Scientist: The residue that stands out on this target, a HAD family hydrolase from Bacillales, is a phenylalanine on a helix, with an isoleucine and a valine close behind it in the site. How does the starting binder use it? Here are the two sequences.

Target: MSRFKGIFFDLDGTLINSEGLGTEAYNYGIQKVLNREMNETEKQFLLGKPFNALDIVFPLLSSSEKEEIIEETLVYYRKYNHLIEEYDGIREMIKILHENGFKLGIVTSKLKQNAETELRNTGLFSFFEAVLAKEDCLDFKPSPVPLLQLAEKLNIQPKQCLYVGDQPTDIQATHAANMTSVAALWGEGKLDRLSPLNPTFLFNNPNQLIEILLN
Starting binder: MSRESLEEWERRNAEFIRRFAPFFNRFAAEHGGRFTSNEVIDAYLRENPDDTDAAGFLEEFRD

Predicted complex (target, then binder):
């Protein structure tokens, strides 16, 4: 559809396959500070969740110990994030969209250093006109604010923007921003979590996005 | 969001964590580590319908 000018993406679980390393790094960081392995209950509630889950599962850890967990997690993650790759079909899709004049951007909760390193290591960085990392956002999904920040930075009206994400908060933020939503099912996105939110498109591979934008 | 809004959110979140953590740990002990994040969250919400902030704070912990 020629009416779109801005195509914006989440990073983790949408463009790059980073969740395995993130989980491994967090497990390492927690167990290093605890000096023991986590049990299954601890793993169930902590892995794949924000760091403030530590306050629930380990209420007696000091702030210093929780900060050490986070630091050890990030040290581990950065040691290996050069091995992260994009999902199949992502590079071709991004290249085609860029070559056809779409303005590409990223909104991510990831720290800027990690986001840019991983985009450079996968060779995707130069295709994106802007990257709004955690430090750049004035608010966080499901708030529409970070998406609107990106649209404003690129001087594109929300109705001319399409947002591609893999989490319920991506779809919610997109609709609150008055943008067109794409639920990406080719990475970490799950149909049963995303379909109830009525995204405009539900795609199983990146080529489907090319088809709706260029045909 | 202003710096003051973030500080207020952090205060409310910390207060919520203090309410939820004992529930989580009791639930975990009762279920022997065989439960999902959604199960403990749903149980909290059922048992604490007057805690109107809980659903919002717990959303980020859902599977």
């Amino acid at each position: 559809m020629s009416r779109f000018k801005g195509i914006f993406f989440d990073l983790d679980g949408t463009l790059i396959n980073s969740e395995g390393l993130g989980t491994e790094a967090y497990n390492y960081g927690i167990q290093k500070v605890l000096n023991r392995e986590m049990n299954e209950t601890e793993k169930q509630f902590l892995l794949g969740k924000p760091f403030n889950a530590l306050d629930i599962v380990f209420p007696l850890l000091s702030s210093s110990e929780k900060e050490e967990i986070i630091e050890e997690t990030l040290v581990y993650y950065r040691k290996y994030n050069h091995l992260i790759e994009e999902y199949d079909g992502i590079r071709e899709m991004i290249k085609i969209l860029h070559e056809n004049g779409f303005k590409l951007g990223i909104v991510t909760s990831k720290l800027k250093q990690n986001a840019e390193t991983e985009l450079r290591n996968t060779g995707l960085f130069s295709f994106f006109e802007a990257v709004l990392a955690k430090e750049d956002c004035l608010d966080f999904k499901p708030s529409p604010v970070p998406l609107l920040q990106l649209a404003e930075k690129l001087n594109i009206q929300p109705k001319q923007c399409l947002y591609v994400g893999d989490q319920p908060t991506d779809i919610q933020a997109t609709h609150a921003a008055n943008m067109t939503s794409v639920a990406a099912l080719w990475g970490e996105g799950k149909l049963d979590r995303l379909s109830p939110l009525n995204p405009t498109f539900l795609f199983n591979n990146p080529n489907q996005l090319i088809e709706i934008l260029l045909n | 969001m202003s710096r003051e809004s973030l500080e207020e959110w952090e205060r409310r979140n910390a207060e919520f964590i203090r309410r939820f953590a004992p529930f989580f740990n009791r639930f975990a002990a009762e279920h022997g580590g065989r439960f999902t994040s959604n199960e403990v969250i749903d149980a909290y919400l059922r048992e604490n319908p007057d805690d109107t902030d809980a659903a919002g704070f717990l959303e980020e912990f859902r599977d």

Colleague: That is the target's Phe45. In the starting model, the binder's Phe20, Phe24, Ser37, Val40 and Phe61 all pack on it, and the three phenylalanines also touch the target's Ile56. Polar contacts surround this greasy patch, such as the binder's Asp63 pairing with the target's Lys49. All the structures and all the verdicts on binding here are computed, not measured, so whether any design really binds is unknown.

Scientist: Start on the binder's first helix. Weaker or stronger: the binder with phenylalanine 24 to tyrosine and asparagine 25 to glutamine?

Colleague: Stronger, by prediction, so both edits carry forward as the current lead. Tyr24 keeps Phe24's contacts with the target's Phe45, Ile56 and Val57. Asn25 hydrogen-bonds to the backbone of Ile56; Gln25 does that, reaches the backbone of Val57 too, and packs on Pro59. The longer side chain probably allows the extra contacts, but the edits came together, so neither earns the credit alone.

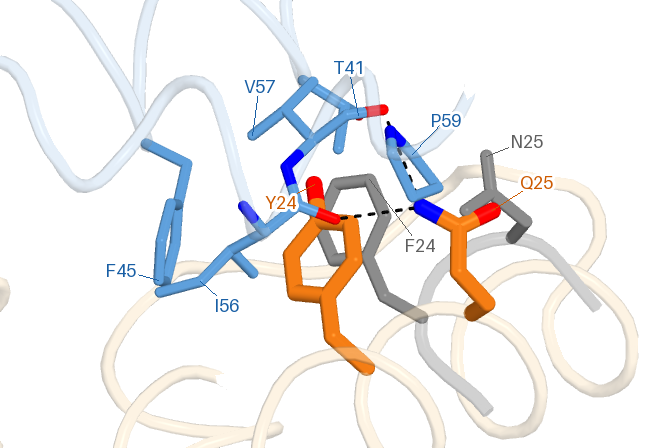
Phenylalanine 24 to tyrosine and asparagine 25 to glutamine, old side chains gray and new ones orange, with the target's Thr41, Phe45, Ile56, Val57 and Pro59 in blue. These views use one predicted model apiece and draw its polar contacts as dashes; the discussion ignores those that don't recur across predictions.

Scientist: Does glutamine 25 to phenylalanine weaken the interaction between the binder and the target?

Colleague: Yes, it is predicted to weaken it greatly, and the current lead stays. Gln25 was hydrogen-bonding to the backbone of the target's Ile56 and Val57. Phenylalanine's side chain cannot hydrogen-bond that way, which likely matters here, and the model no longer places the residue with confidence.

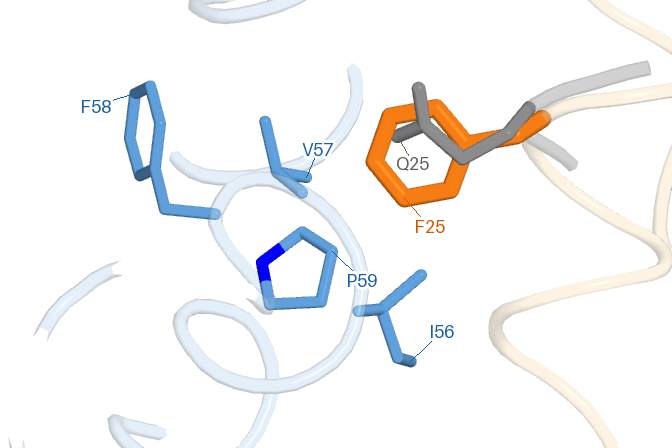
Glutamine 25 to phenylalanine, with the target's Ile56, Val57, Phe58 and Pro59.

Scientist: Next door, does tyrosine 24 to histidine hurt the binder's binding?

Colleague: Yes, the prediction is much poorer binding, so Tyr24 stays. Its ring packs on the target's Phe45, Ile56 and Val57, and no reliable placement emerges for His24. Histidine is still a ring, but a smaller and more polar one, probably a poor match for greasy neighbors.

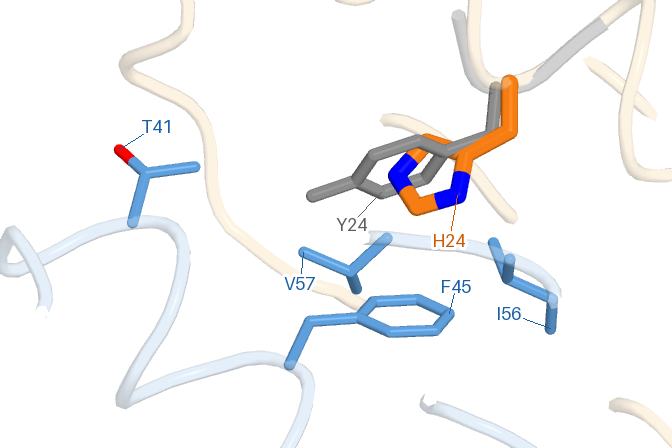
Tyrosine 24 to histidine, laid onto the earlier design's pose, with the target's Thr41, Phe45, Ile56 and Val57.

Scientist: Do isoleucine 17 to leucine and tyrosine 24 to phenylalanine, made together, give a weaker binder of the target?

Colleague: No, predicted binding is about unchanged, and the current lead stands. Leu17 packs on the target's Asn52 and Ile56 just as Ile17 did, and Phe24 keeps all three of Tyr24's contacts. Hydrogen bonds from the binder's Asn13 to Asn52 and from Asp63 to Gln44 disappear, without a clear cost. Similar size and greasiness probably explain the tie.

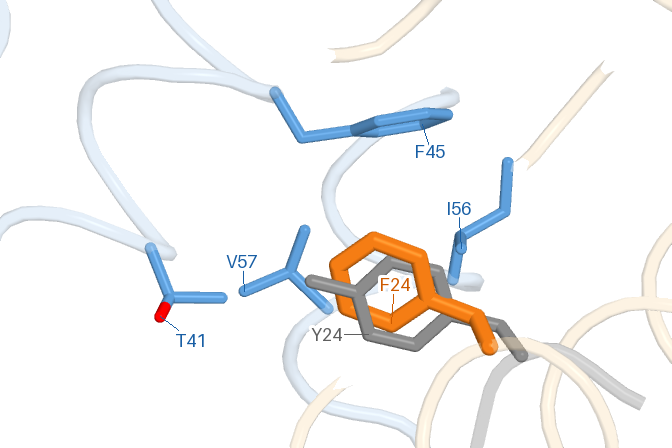
Tyrosine 24 to phenylalanine, with the target's Thr41, Phe45, Ile56 and Val57.

Scientist: Near the start of that helix, weaker or stronger: the binder with leucine 6 to phenylalanine?

Colleague: Neither, by prediction; the lead is unchanged. Leu6 packs on the target's Phe140, while Phe6 finds no lasting contact. Since losing that touch costs nothing visible, it was probably worth little.

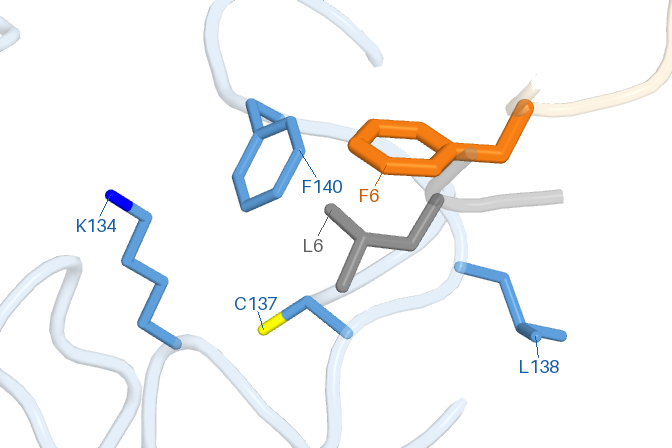
Leucine 6 to phenylalanine, with the target's Lys134, Cys137, Leu138 and Phe140.

Scientist: Now the binder's last residue. Does aspartate 63 to glutamate weaken the interaction between the binder and the target?

Colleague: Yes, the predicted interaction is weaker, so Asp63 is kept. It has a salt bridge with the target's Lys49 and a hydrogen bond to Gln44, and Glu63 loses both, keeping only its packing on Gln44 and a backbone hydrogen bond to Arg193. Elsewhere, the binder's Glu10 gains a salt bridge with Lys134, but that doesn't make up the difference. The charge is the same, so the longer side chain is the likely problem.

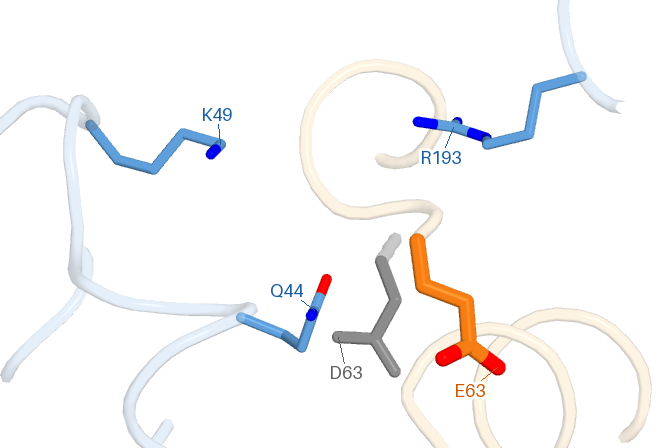
Aspartate 63 to glutamate, with the target's Gln44, Lys49 and Arg193.

Scientist: Do phenylalanine 20 to glycine and phenylalanine 35 to methionine hurt the binder's binding?

Colleague: Yes, badly, according to the prediction, and neither edit is kept. Phe20 packs on the target's Phe45 and Ile56, and Phe35 on Thr41; neither replacement is placed with confidence. Glycine has no side chain to fill Phe20's role, a plausible cause, though the pair can't be pulled apart.

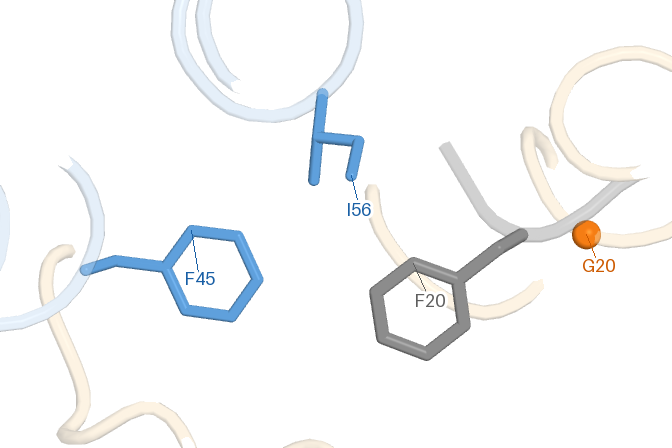
Phenylalanine 20 to glycine, laid onto the earlier design's pose, with the target's Phe45 and Ile56.

Scientist: One position along, does alanine 21 to glycine make this binder a weaker binder of the target?

Colleague: No, its predicted binding is much the same, and the current lead remains. Ala21 packs on the target's Ile56, and Gly21 hardly meets it. Alanine's side chain is a single methyl group, so there was probably little to lose.

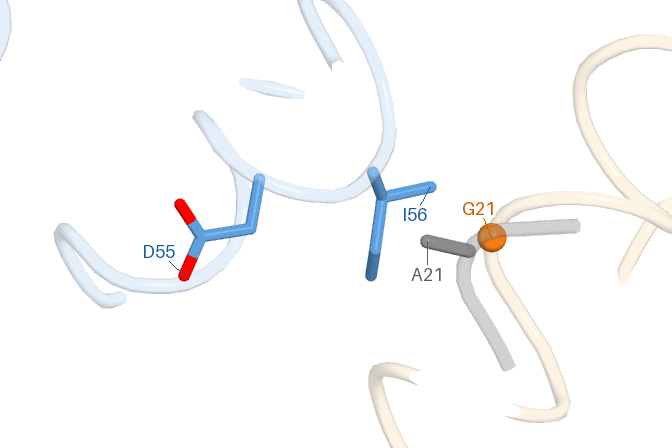
Alanine 21 to glycine, with the target's Asp55 and Ile56.

Scientist: Weaker or stronger: the binder with tryptophan 9 to methionine and serine 37 to leucine?

Colleague: Much weaker, by prediction, so both edits are dropped. Trp9 packs on the target's Phe140; Ser37, on the second helix, packs on Phe45 and hydrogen-bonds to the backbone of Gln44. Both new residues lack a dependable position in the model. The contacts don't show which edit does the damage.

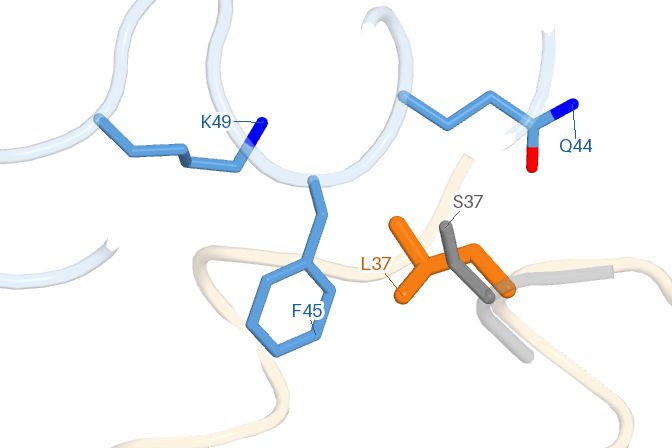
Serine 37 to leucine, with the target's Gln44, Phe45 and Lys49.

Scientist: Do tyrosine 24 to phenylalanine and serine 37 to phenylalanine weaken the interaction between the binder and the target?

Colleague: No, the predicted interaction is essentially unaffected, and the lead holds. Phe24 keeps Phe45 and Ile56 but loses Val57. Phe37 gives up Ser37's hydrogen bond, yet packs on the target's Phe45 and Lys49. That added packing may offset the loss. So a missing Ser37 hydrogen bond is not enough, by itself, to explain the previous mutant.

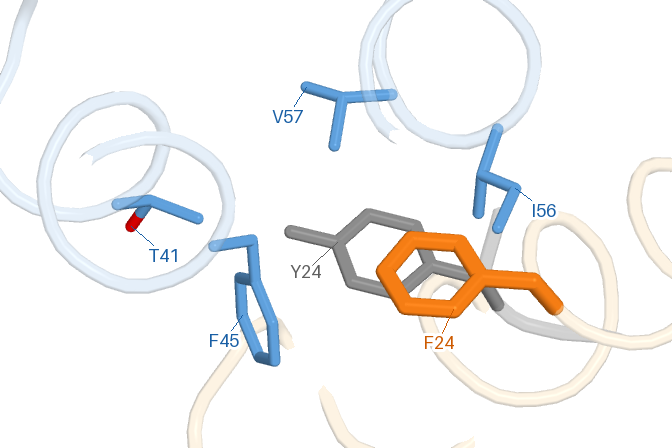
Tyrosine 24 to phenylalanine, with the target's Thr41, Phe45, Ile56 and Val57.

Scientist: Do tyrosine 24 to leucine and valine 40 to glutamate hurt the binder's binding?

Colleague: Yes, the predicted loss is large, and the current lead stays. Tyr24 and Val40 both pack on the target's Phe45, and neither replacement has a trustworthy position. A charged glutamate is likely unwelcome against that greasy ring, but leucine 24 arrived with it, so the blame stays shared.

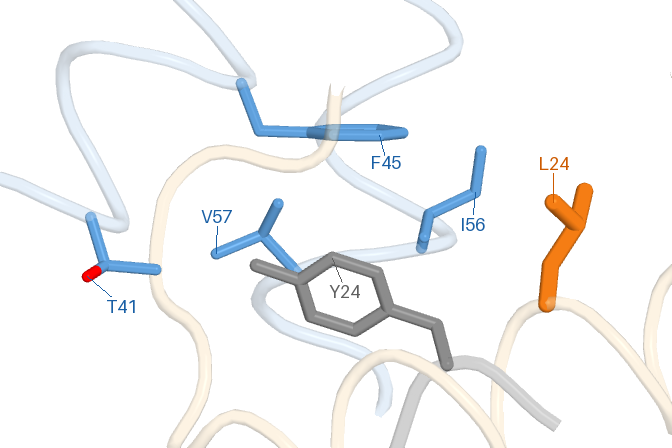
Tyrosine 24 to leucine, laid onto the earlier design's pose, with the target's Thr41, Phe45, Ile56 and Val57.

Scientist: Do asparagine 13 to glutamine and glutamate 59 to lysine make this binder a weaker binder of the target?

Colleague: No, a stronger one, by prediction, and both edits join the current lead. Gln13 keeps Asn13's hydrogen bond to the target's Asn52. On the third helix, Glu59 only packed on Thr169, whereas Lys59 forms a salt bridge with Asp139 and packs on Pro142. Opposite charges make Lys59 the likelier contributor, but nothing isolates it. Asp63 loses its contacts with Gln44 and Arg193 here, so the gain isn't free.

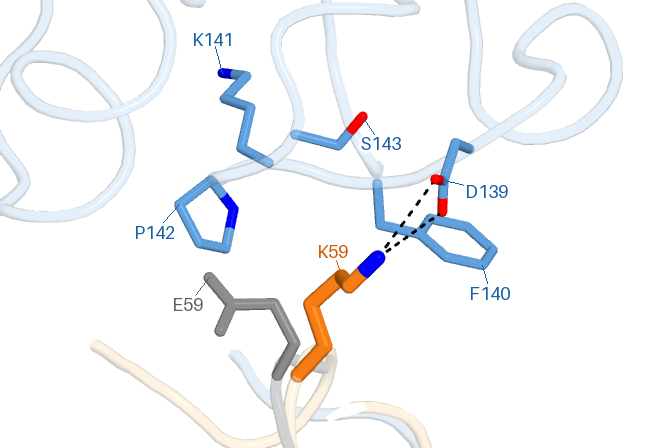
Glutamate 59 to lysine, the old binder laid onto the new pose, with the target's Asp139, Phe140, Lys141, Pro142 and Ser143.

Scientist: In the loop before the second helix, weaker or stronger: the binder with threonine 36 to glutamate?

Colleague: Stronger, by prediction, and this single edit becomes the current lead. Thr36 made only slight contact with the target's Gln44 and Arg193. Glu36 hydrogen-bonds to Gln44 and forms a salt bridge with Arg193, an attraction of opposite charges that probably drives the gain. The binder's Glu60 also picks up a salt bridge with Lys134.

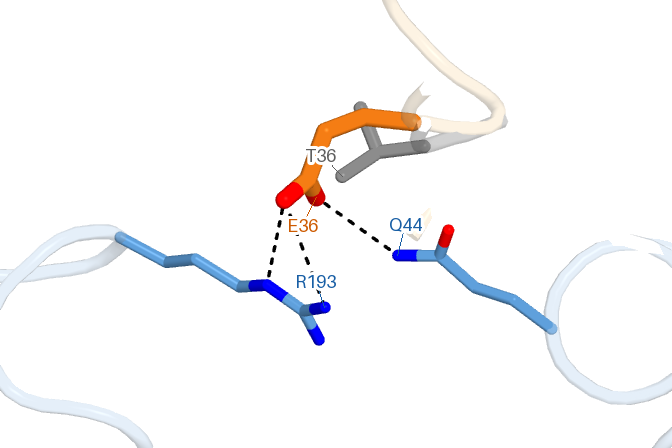
Threonine 36 to glutamate, with the target's Gln44 and Arg193.

Scientist: Do glutamate 36 to methionine and glutamate 60 to glutamine weaken the interaction between the binder and the target?

Colleague: Yes, a great deal in the prediction, so both glutamates stay. Met36 still packs on the target's Gln44 but loses the hydrogen bond and the Arg193 salt bridge. Gln60 keeps Pro50 but loses Phe140 and the salt bridge with Lys134. Both edits remove a negative charge facing a positive one, a likely cause, though their shares are unknown.

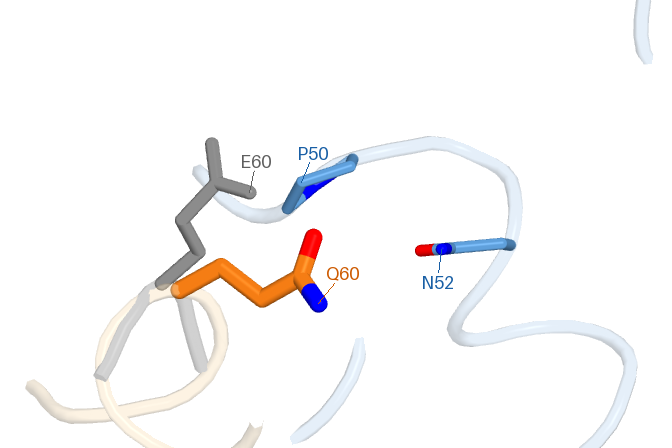
Glutamate 60 to glutamine, the old binder laid onto the new pose, with the target's Pro50 and Asn52.

Scientist: Do arginine 34 to glutamine and glutamate 36 to arginine hurt the binder's binding?

Colleague: Yes, severely, by prediction, and the lead is unchanged. Gln34 brushes the target's Thr41 much as Arg34 did. Arg36 loses Glu36's contacts and sits near Arg193, where like charges repel. That is the likelier trouble, though the edits were made together.

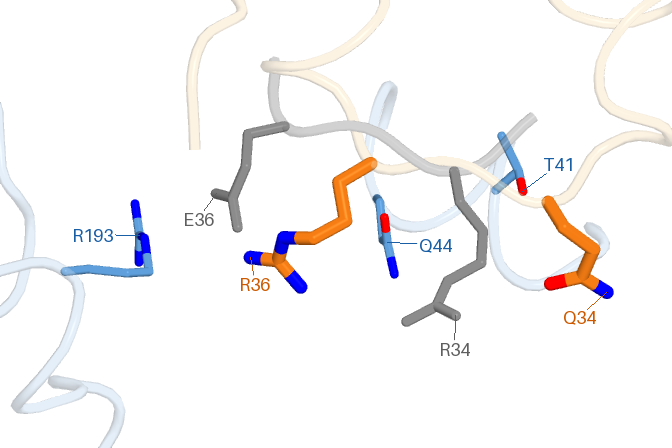
Arginine 34 to glutamine and glutamate 36 to arginine, with the target's Thr41, Gln44 and Arg193.

Scientist: Which design is best overall?

Colleague: The mutant that added glutamate 36. It carries Gln13, Tyr24, Gln25, Glu36 and Lys59, and is predicted to bind far better than the starting binder.

Final binder: MSRESLEEWERRQAEFIRRFAPFYQRFAAEHGGRFESNEVIDAYLRENPDDTDAAGFLKEFRD

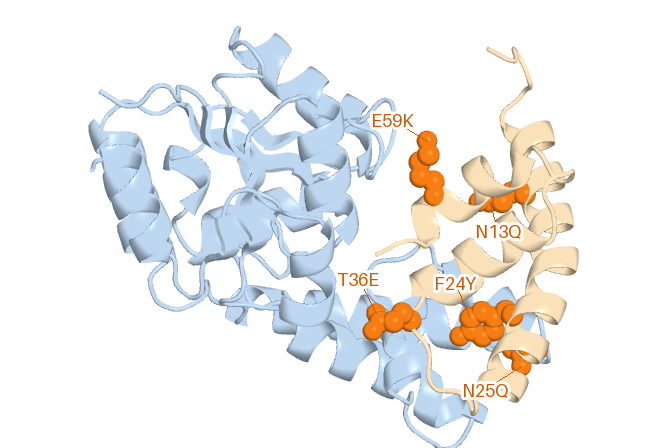
The whole final complex, target pale blue and binder pale orange, with the side chains that differ from the start as orange spheres.

Scientist: So what does this target want from a binder?

Colleague: The predictions favor a greasy core with matched charges around it. Against the target's Phe45 and Ile56, position 24 wants an aromatic ring: tyrosine and phenylalanine both serve, while histidine fails. Phe20 and Val40 probably belong to that core too, though each was tested only in a pair. Phe61 packs there but was never varied. Position 25 favors glutamine, which can hydrogen-bond to the target's backbone; phenylalanine is one to avoid.

Around the edge, the predictions favor Glu36 facing Arg193, Asp63 facing Lys49, and, less certainly, Lys59 facing Asp139 and Glu60 facing Lys134. Avoid placing arginine at 36, and don't assume glutamate can replace Asp63. Positions 6 and 21 look forgiving, and 17 seems to accept leucine. Position 37 is unsettled: phenylalanine held level in one pair, while leucine was part of a pair that failed.